The binder covers a patch of the target where several helices present aromatic side chains and a proline, bordered by an exposed loop and a few charged groups. The target is a DUF5659 domain-containing protein from Candidatus Woesebacteria, possibly just one domain of it, and the binder is a 79-residue minibinder.

Target sequence: MEKQTELFKTSDIKSSAYLLTEGISIVKIIKSDPQKVHFCFPNTPEVKNLLQRYWTNRASANPRLLFDNFDYLKGLIHRDYEI

Starting binder sequence: MITSEELYERLKAKLGSSSLYGSADLHFDTADAIKDLDEEQARIGAELLSDILNEANPDYGYLVKYVDGRLTFERWRRQ

Computed backbone of the complex, before any changes:
């Protein structure tokens, strides 16, 4: 059974792209609002650590891959969604 | 290969003025600015981005580096 406290939910496309770039997979996508999509990731220590690095300006990532993942997520927002 | 001066102007224009002010998203914006450069130009571009950002916001220090295929971004508050 999946509980909301067991997933990290975010609508931020850029930090989600960073998580994807570091190898974290999306668990599911929630679109209860036509203008706002939420991406759900595992709520693990690894994900928490990556987000802390992103938010505290200590992130490191391949720039081409980071932007490719950003474009991918933007595409999901504009389409009927399947993962 | 373009000159460092030409690259500086392209990077400054690509960042724009408003994106320079202190968000966690700035790592993403600097990555976007250099993502299409070859490895040598990316190393030079990261150094130029540091200069651009340090000139734009005197309240913060910035260090942008391109090392081993990864863009590293650091920001700290001055004083």
């Amino acid at each position: 059974m999946e509980k909301q406290t067991e997933l990290f939910k975010t609508s931020d496309i850029k930090s989600s792209a960073y998580l994807l770039t570091e190898g974290i997979s999306i668990v599911k996508i929630i679109k209860s609002d036509p203008q706002k999509v939420h991406f759900c990731f595992p709520n693990t220590p690894e994900v928490k650590n990556l987000l802390q690095r992103y938010w505290t300006n200590r992130a490191s990532a391949n720039p081409r891959l980071l932007f490719d993942n950003f474009d991918y997520l933007k595409g999901l927002i504009h389409r009927d969604y399947e993962i | 290969m373009i000159t460092s001066e030409e690259l500086y102007e392209r990077l400054k224009a690509k960042l724009g003025s408003s994106s320079l002010y202190g968000s966690a998203d700035l790592h993403f914006d600097t990555a976007d600015a250099i993502k299409d450069l070859d490895e040598e130009q990316a190393r030079i571009g990261a150094e130029l981005l540091s200069d651009i950002l340090n000139e734009a916001n005197p309240d913060y220090g910035y260090l942008v580096k391109y090392v081993d295929g990864r863009l590293t971004f650091e920001r700290w508050r001055r004083q």

The binder's second helix lies against target K14, Y54, W55, P63, L66, F67 and F70, while its second strand pairs with the target loop at A59 and A61. All structures and binding changes described here are computational predictions, not experimental observations. Every mutation is in the binder, and each trial is made on, and compared with, the current lead, which is initially the starting design.

The first trial is A24→S, in the second helix, where the alanine rests against target Y54 and W55. Binding is predicted to be essentially unchanged, so the starting design stays. The serine keeps no steady contact, and binder D25 loses its hydrogen bond to target Y54. Binder F28 meanwhile trades target F67 for Y54, which may offset those losses.

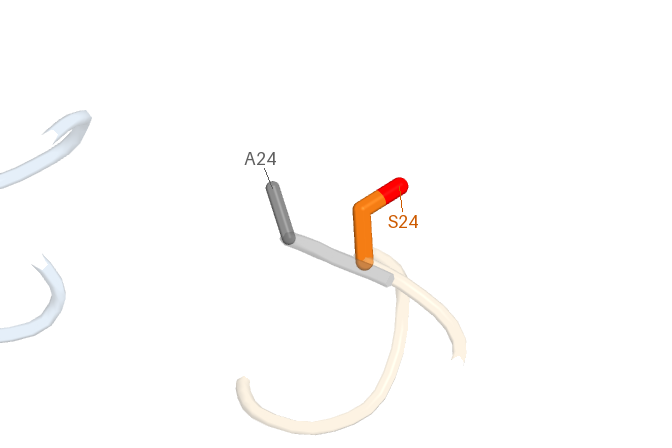
A24→S in superposition, with no target residue near enough to draw; close-ups show the old side chain in gray, the new one in orange and target residues in blue. Here and below, any dashes link polar atoms that lie close in one sampled model; the text follows the consensus of the predictions, so the two can differ.

S23→V changes the loop just before that helix, where the serine only grazes target N57. The mutation is predicted to impair binding and is dropped. The variant has no reliable docked arrangement, and so faint an original contact does little to explain why.

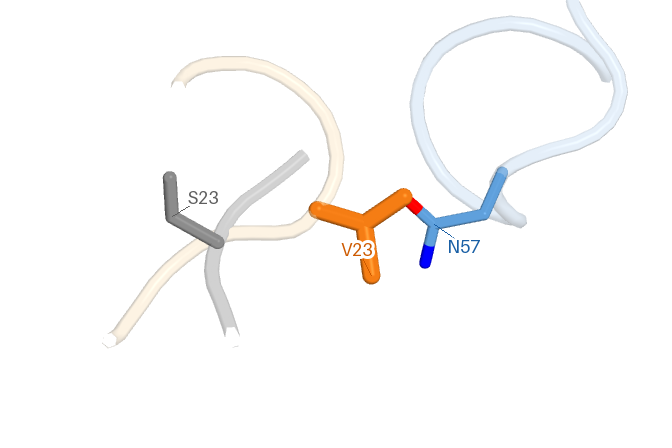
S23→V in superposition, beside target N57.

Next comes H27→I, at a second-helix position lying against target A59 and S60. It is predicted to boost binding greatly, and the variant becomes the current lead. Isoleucine keeps both neighbors and adds target Y54 and A61, although binder F73 lets go of target N57. A branched hydrocarbon probably fits between the tyrosine ring and the small loop residues better than a polar imidazole does.

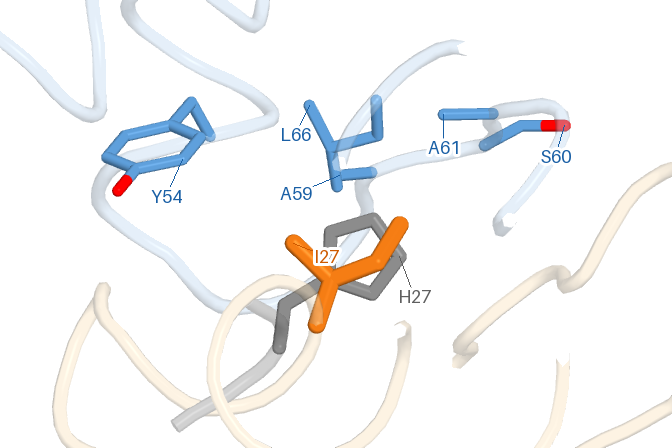
H27→I with target Y54, A59, S60, A61 and L66.

S23→V is tried on this new background, where the serine's backbone hydrogen-bonds to target N57. This time it is predicted to diminish binding sharply, and it is discarded. No dependable complex emerges. Valine could make the same backbone bond, so any effect may come through the shape of the loop.

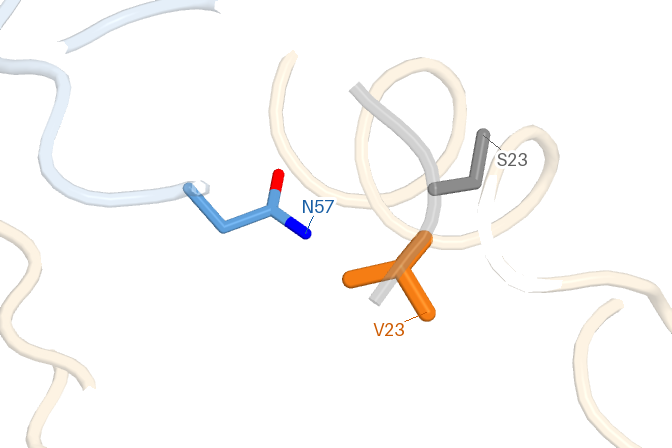
S23→V superposed near target N57.

S18→P alters a loop serine that has no lasting contact with the target. No appreciable change in binding is predicted, and the lead is retained. The proline makes no contact either, suggesting that the loop can accept a stiffer backbone here without disturbing the interface.

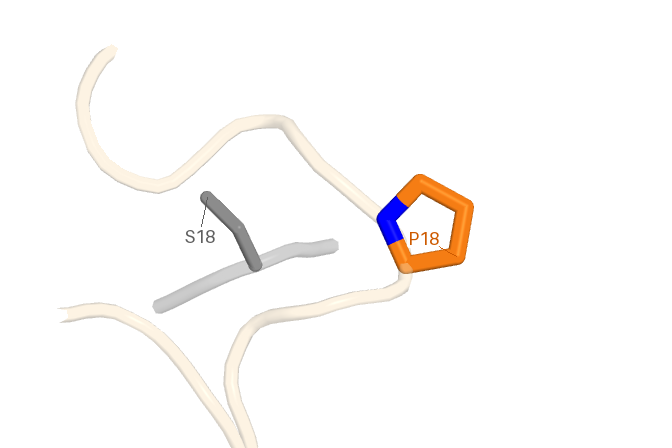
S18→P in superposition, with no target residue close enough to show.

L71→F moves to the second strand, where the leucine shares a backbone hydrogen bond with target A61. The mutation is predicted to impair binding, though with some doubt, and is not kept. Phenylalanine preserves that bond, adds a backbone-mediated one with target S60 and leans on A61 and P63, while binder F28 reaches target Y54. These gains do not explain the result, but they do show that more contacts need not mean a better design.

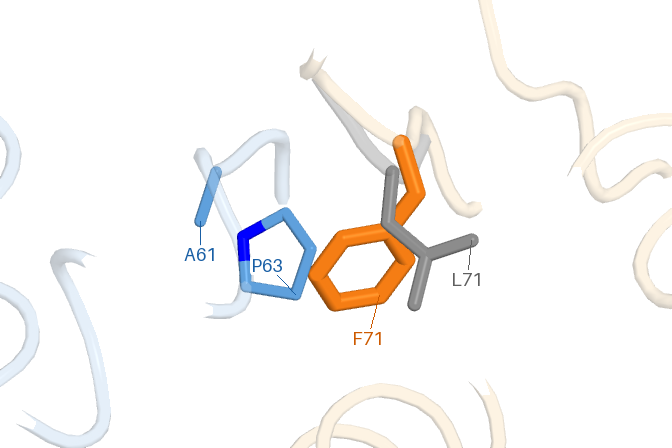
L71→F with target A61 and P63.

L71→E puts an acid in place of the same leucine paired with target A61. It is predicted to impair binding severely, so leucine stays. The variant cannot be placed with confidence. A carboxylate near target A61 and P63 would plausibly give up water without finding a compensating charge.

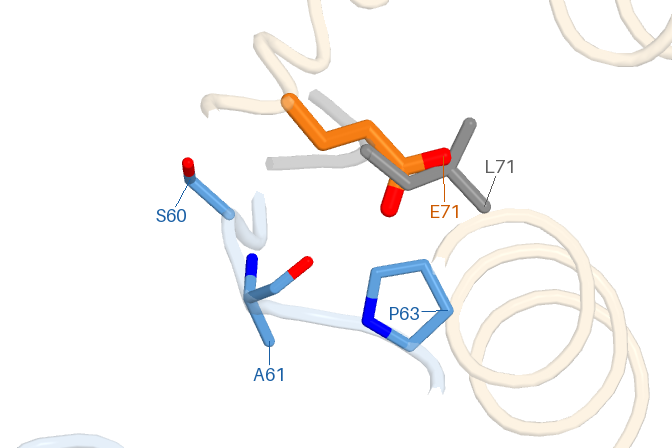
L71→E superposed by target S60, A61 and P63.

F28→W/T72→D changes both binding elements at once. The helix phenylalanine sits against target K14, L66 and F70, and the strand threonine touches and hydrogen-bonds to target S60. Together the mutations are predicted to diminish binding greatly, and the pair is rejected. There is no trustworthy complex to inspect, and this trial cannot separate the effect of the larger ring from that of the new charge.

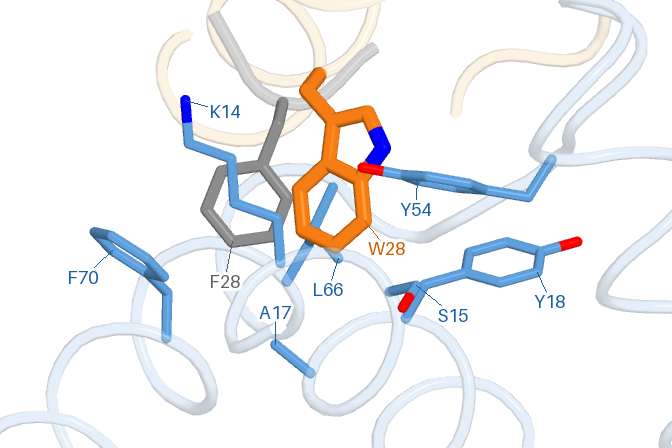
F28→W in superposition, among target K14, A17, Y54, L66 and F70.

In S23→I/V67→E, the serine has its backbone bond to target N57, while the first-strand valine has no regular target partner. The combination is predicted to impair binding heavily and is set aside. Its position on the target is uncertain. Isoleucine is β-branched like the valine tried earlier, but the glutamate could just as well be responsible, perhaps by unsettling the binder's sheet.

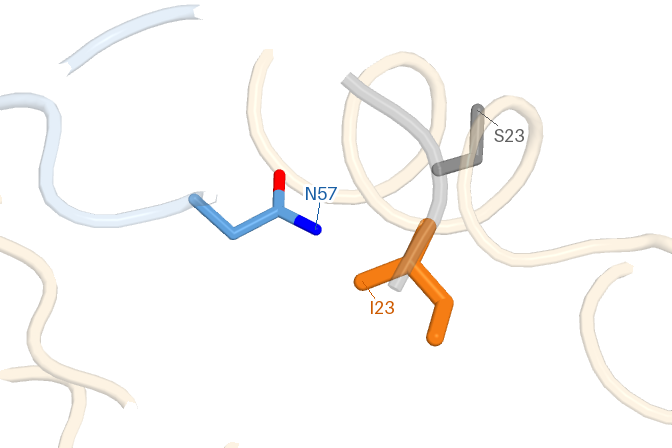
S23→I superposed next to target N57.

D32→N/L49→G pairs a second-helix aspartate that touches target F67 with a third-helix leucine that makes no steady target contact. The pair is predicted to improve binding, and both mutations enter the current lead. Asparagine still lies on F67 and the glycine makes no contact; elsewhere, binder F28 gains target Y54 and binder G69 forms a backbone hydrogen bond to target N62. A neutral amide may suit an aromatic neighbor better than a carboxylate, but neither mutation is tested alone, so the credit cannot be assigned.

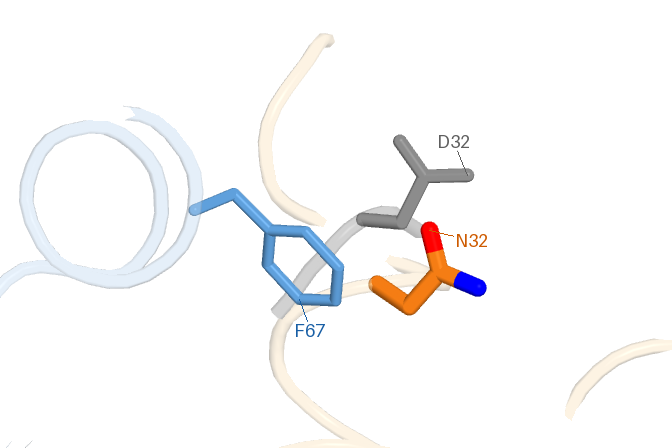
D32→N against target F67.

L71→F returns, with the leucine now touching target P63 as well as pairing with A61. Here it is predicted to diminish binding substantially, and the lead stands. No convincing complex is obtained. Taken with the earlier substitutions, this suggests a site that suits leucine's size and nonpolar character better than a rigid ring or a charge.

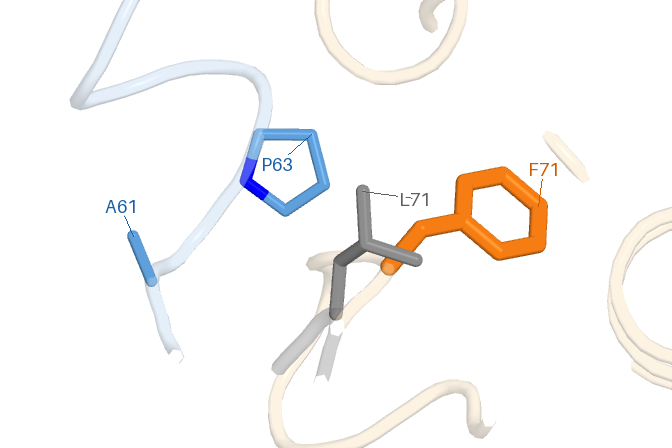
L71→F in superposition with target A61 and P63.

R70→M/E74→L replaces two charged residues in the second strand. The arginine forms a salt bridge with target E22 and hydrogen-bonds to both the backbone and side chain of target S60; the glutamate has no stable partner. The double mutation is predicted to impair binding greatly and is not adopted. The docking becomes unreliable. Methionine cannot reproduce the arginine's polar network, which is a likely cause, although the leucine may contribute.

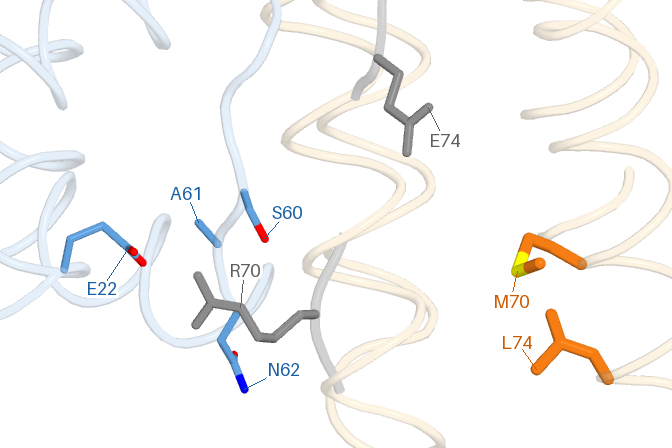
R70→M/E74→L superposed, with target E22, S60, A61 and N62.

A31→K changes a helix alanine nestled against target P63 and F67. The mutation is predicted to diminish binding drastically, so alanine remains. The variant finds no well-defined placement. A methyl group apparently lets the helix approach closely, whereas lysine would bring length and charge into a tight, nonpolar spot.

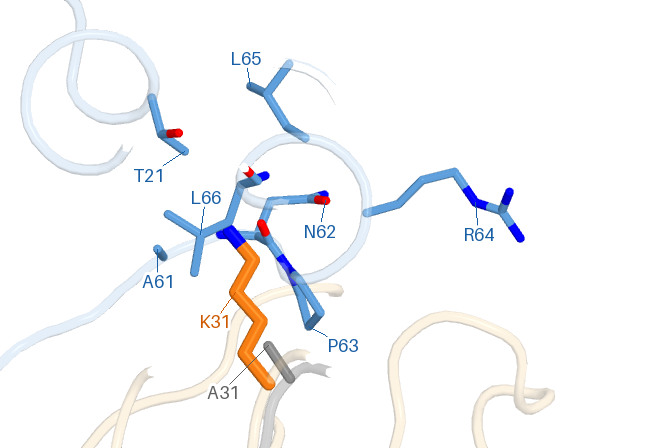
A31→K in superposition, near target P63, R64 and L66.

F73→P falls in the second strand, where phenylalanine rests on target R58 and makes a backbone hydrogen bond with target A59. It is predicted to impair binding profoundly and is abandoned. No credible complex results. Proline lacks an amide hydrogen and fits poorly within a strand, so it probably disrupts the pairing as well as removing the ring.

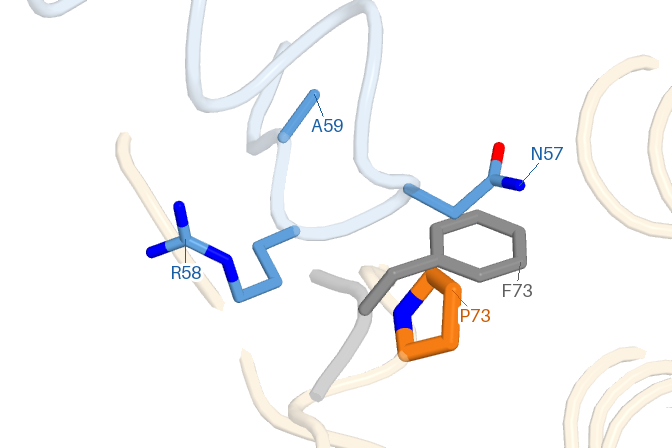
F73→P superposed alongside target N57, R58 and A59.

I27→K/Q79→R combines a change at the isoleucine, now contacting target Y54, A59, S60, A61 and L66, with one at the C-terminal glutamine, which has no consistent contact. The pair is predicted to diminish binding strongly, and neither mutation is kept. The binding geometry is left unresolved. A lysine charge in that largely nonpolar pocket is the more plausible culprit, though it is not isolated.

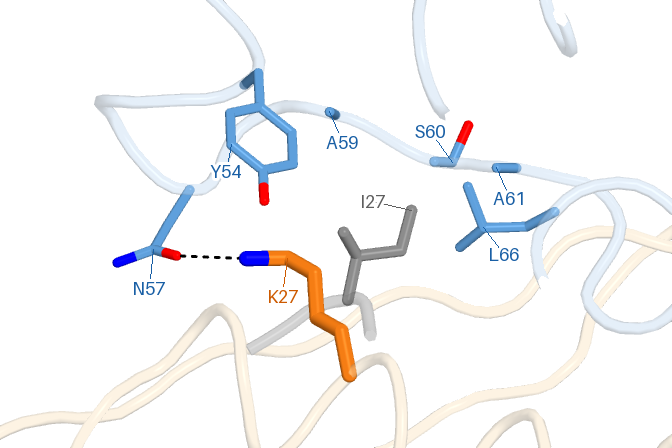
I27→K with target Y54, N57, A59, S60, A61 and L66.

F28→W is now made alone, with the phenylalanine surrounded by target K14, Y54, L66, F67 and F70. It is predicted to boost binding, giving a new current lead. Tryptophan keeps all those neighbors, reaches target A17 and hydrogen-bonds to Y54, while binder I27 loses its contact with that tyrosine. The indole seems to fill the hollow more completely while supplying a donor that phenylalanine lacks. The earlier setback alongside T72→D therefore cannot reflect a general intolerance of tryptophan here.

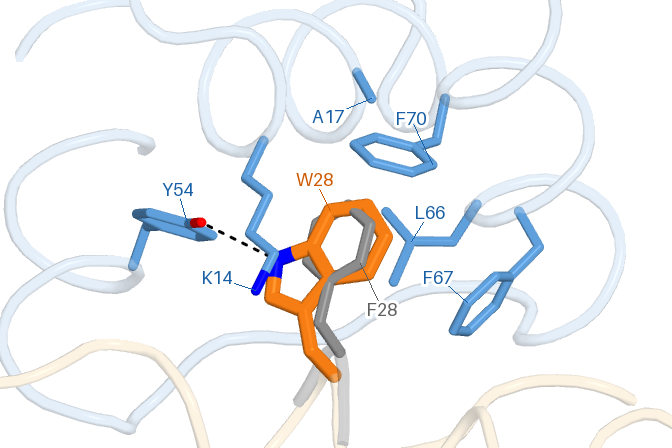
F28→W with target K14, A17, Y54, L66, F67 and F70.

S23→V is tested on the tryptophan-bearing lead, where serine still has its backbone bond to target N57. Predicted binding stays about level, and serine is retained. Valine now forms a backbone hydrogen bond with target T56 and lies along T56 through A59. Binder A24 gains a backbone bond to target Y54, and binder E74 a salt bridge to target R58. In exchange, binder D25, L26 and F73 lose their contacts with target K14, N57 and R58, respectively. The effect of valine thus appears to depend on the rest of the binder, with gains and losses perhaps balancing here.

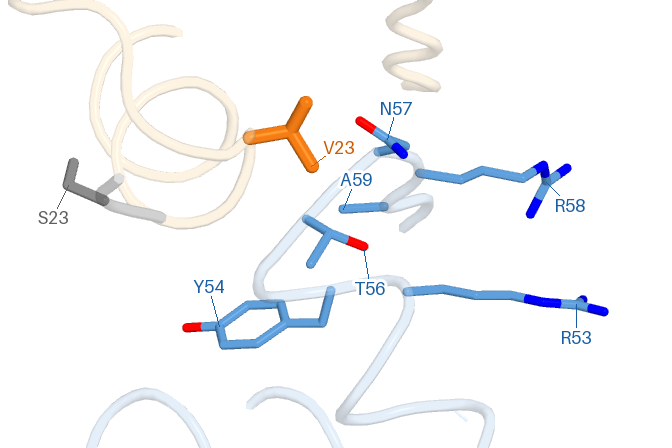
S23→V in superposition, with target R53, Y54 and T56 through A59.

G69→R changes the loop glycine just before the second strand, whose backbone hydrogen-bonds to target N62. The mutation is predicted to impair binding dramatically and is left out. The variant has no dependable position on the target. Glycine can adopt backbone angles that other residues resist, and this turn may need that freedom, or simply lack room for arginine.

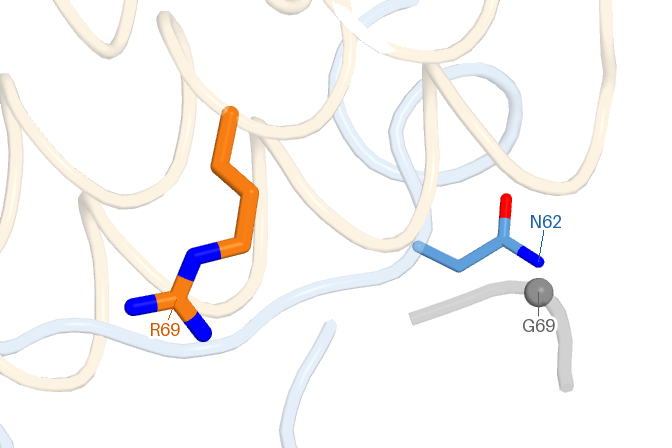
G69→R superposed beside target N62.

T72→D is made by itself, replacing the threonine that touches and hydrogen-bonds to target S60. It is predicted to leave binding much as it was, so the lead keeps threonine. Aspartate maintains both interactions, suggesting that either small polar side chain can serve. Since each half of F28→W/T72→D is acceptable alone, that pair's result may reflect the combination or its earlier background.

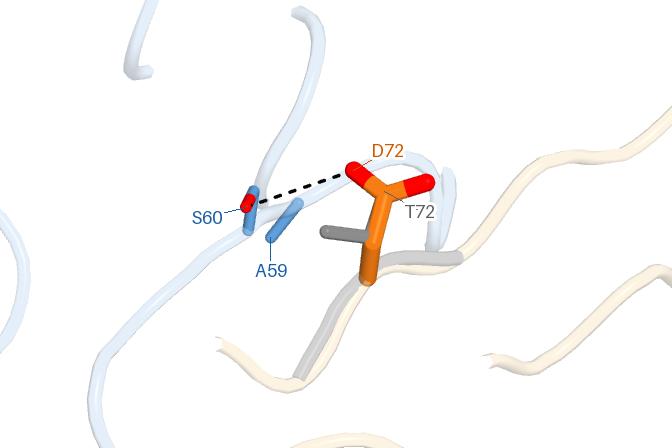
T72→D with target A59 and S60.

The best design overall carries H27→I/F28→W/D32→N/L49→G. It is predicted to improve binding greatly over the start, and its modelled interface is a confident one.

Final binder sequence: MITSEELYERLKAKLGSSSLYGSADLIWDTANAIKDLDEEQARIGAELGSDILNEANPDYGYLVKYVDGRLTFERWRRQ

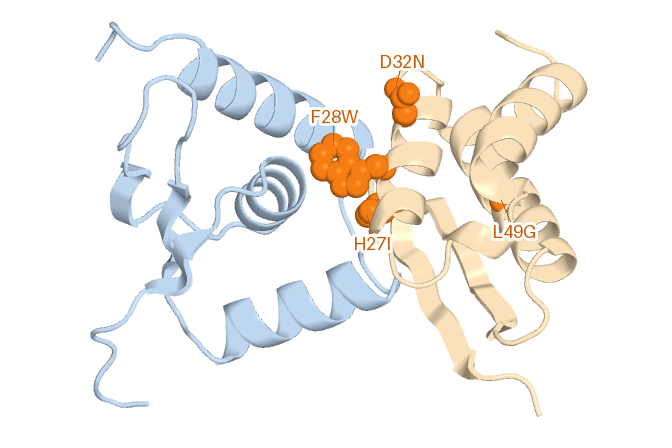
The whole final complex, with the target in pale blue, the binder in pale orange and side chains that differ from the start as orange spheres.

For this target, the predictions favor a helix with closely fitted, mostly nonpolar side chains. Binder position 27 does best with isoleucine against target A59, S60 and A61. Position 28 prefers tryptophan, which fills the hollow around target K14, L66, F67 and F70 and hydrogen-bonds to Y54. Alanine suits position 31, over target P63 and F67. Asparagine at 32 is favored only as tested, together with glycine at 49.

Along the target loop, the predictions favor an intact strand, with binder L71 and F73 pairing with target A61 and A59, and glycine at 69 leading into it. Arginine at 70 supplies the salt bridge to target E22, and either threonine or aspartate at 72 can engage target S60. Around the rim, binder D25, D36 and E74 meet target K14, R64 and R53 in modelled salt bridges, although their individual worth is not established.

The predictions argue against charge at binder positions 31 and 71, and probably 27, as well as a ring at 71, proline at 73 and arginine at 69. Positions 18 and 24 tolerate the changes tried without benefit, and valine at 23 is at best neutral.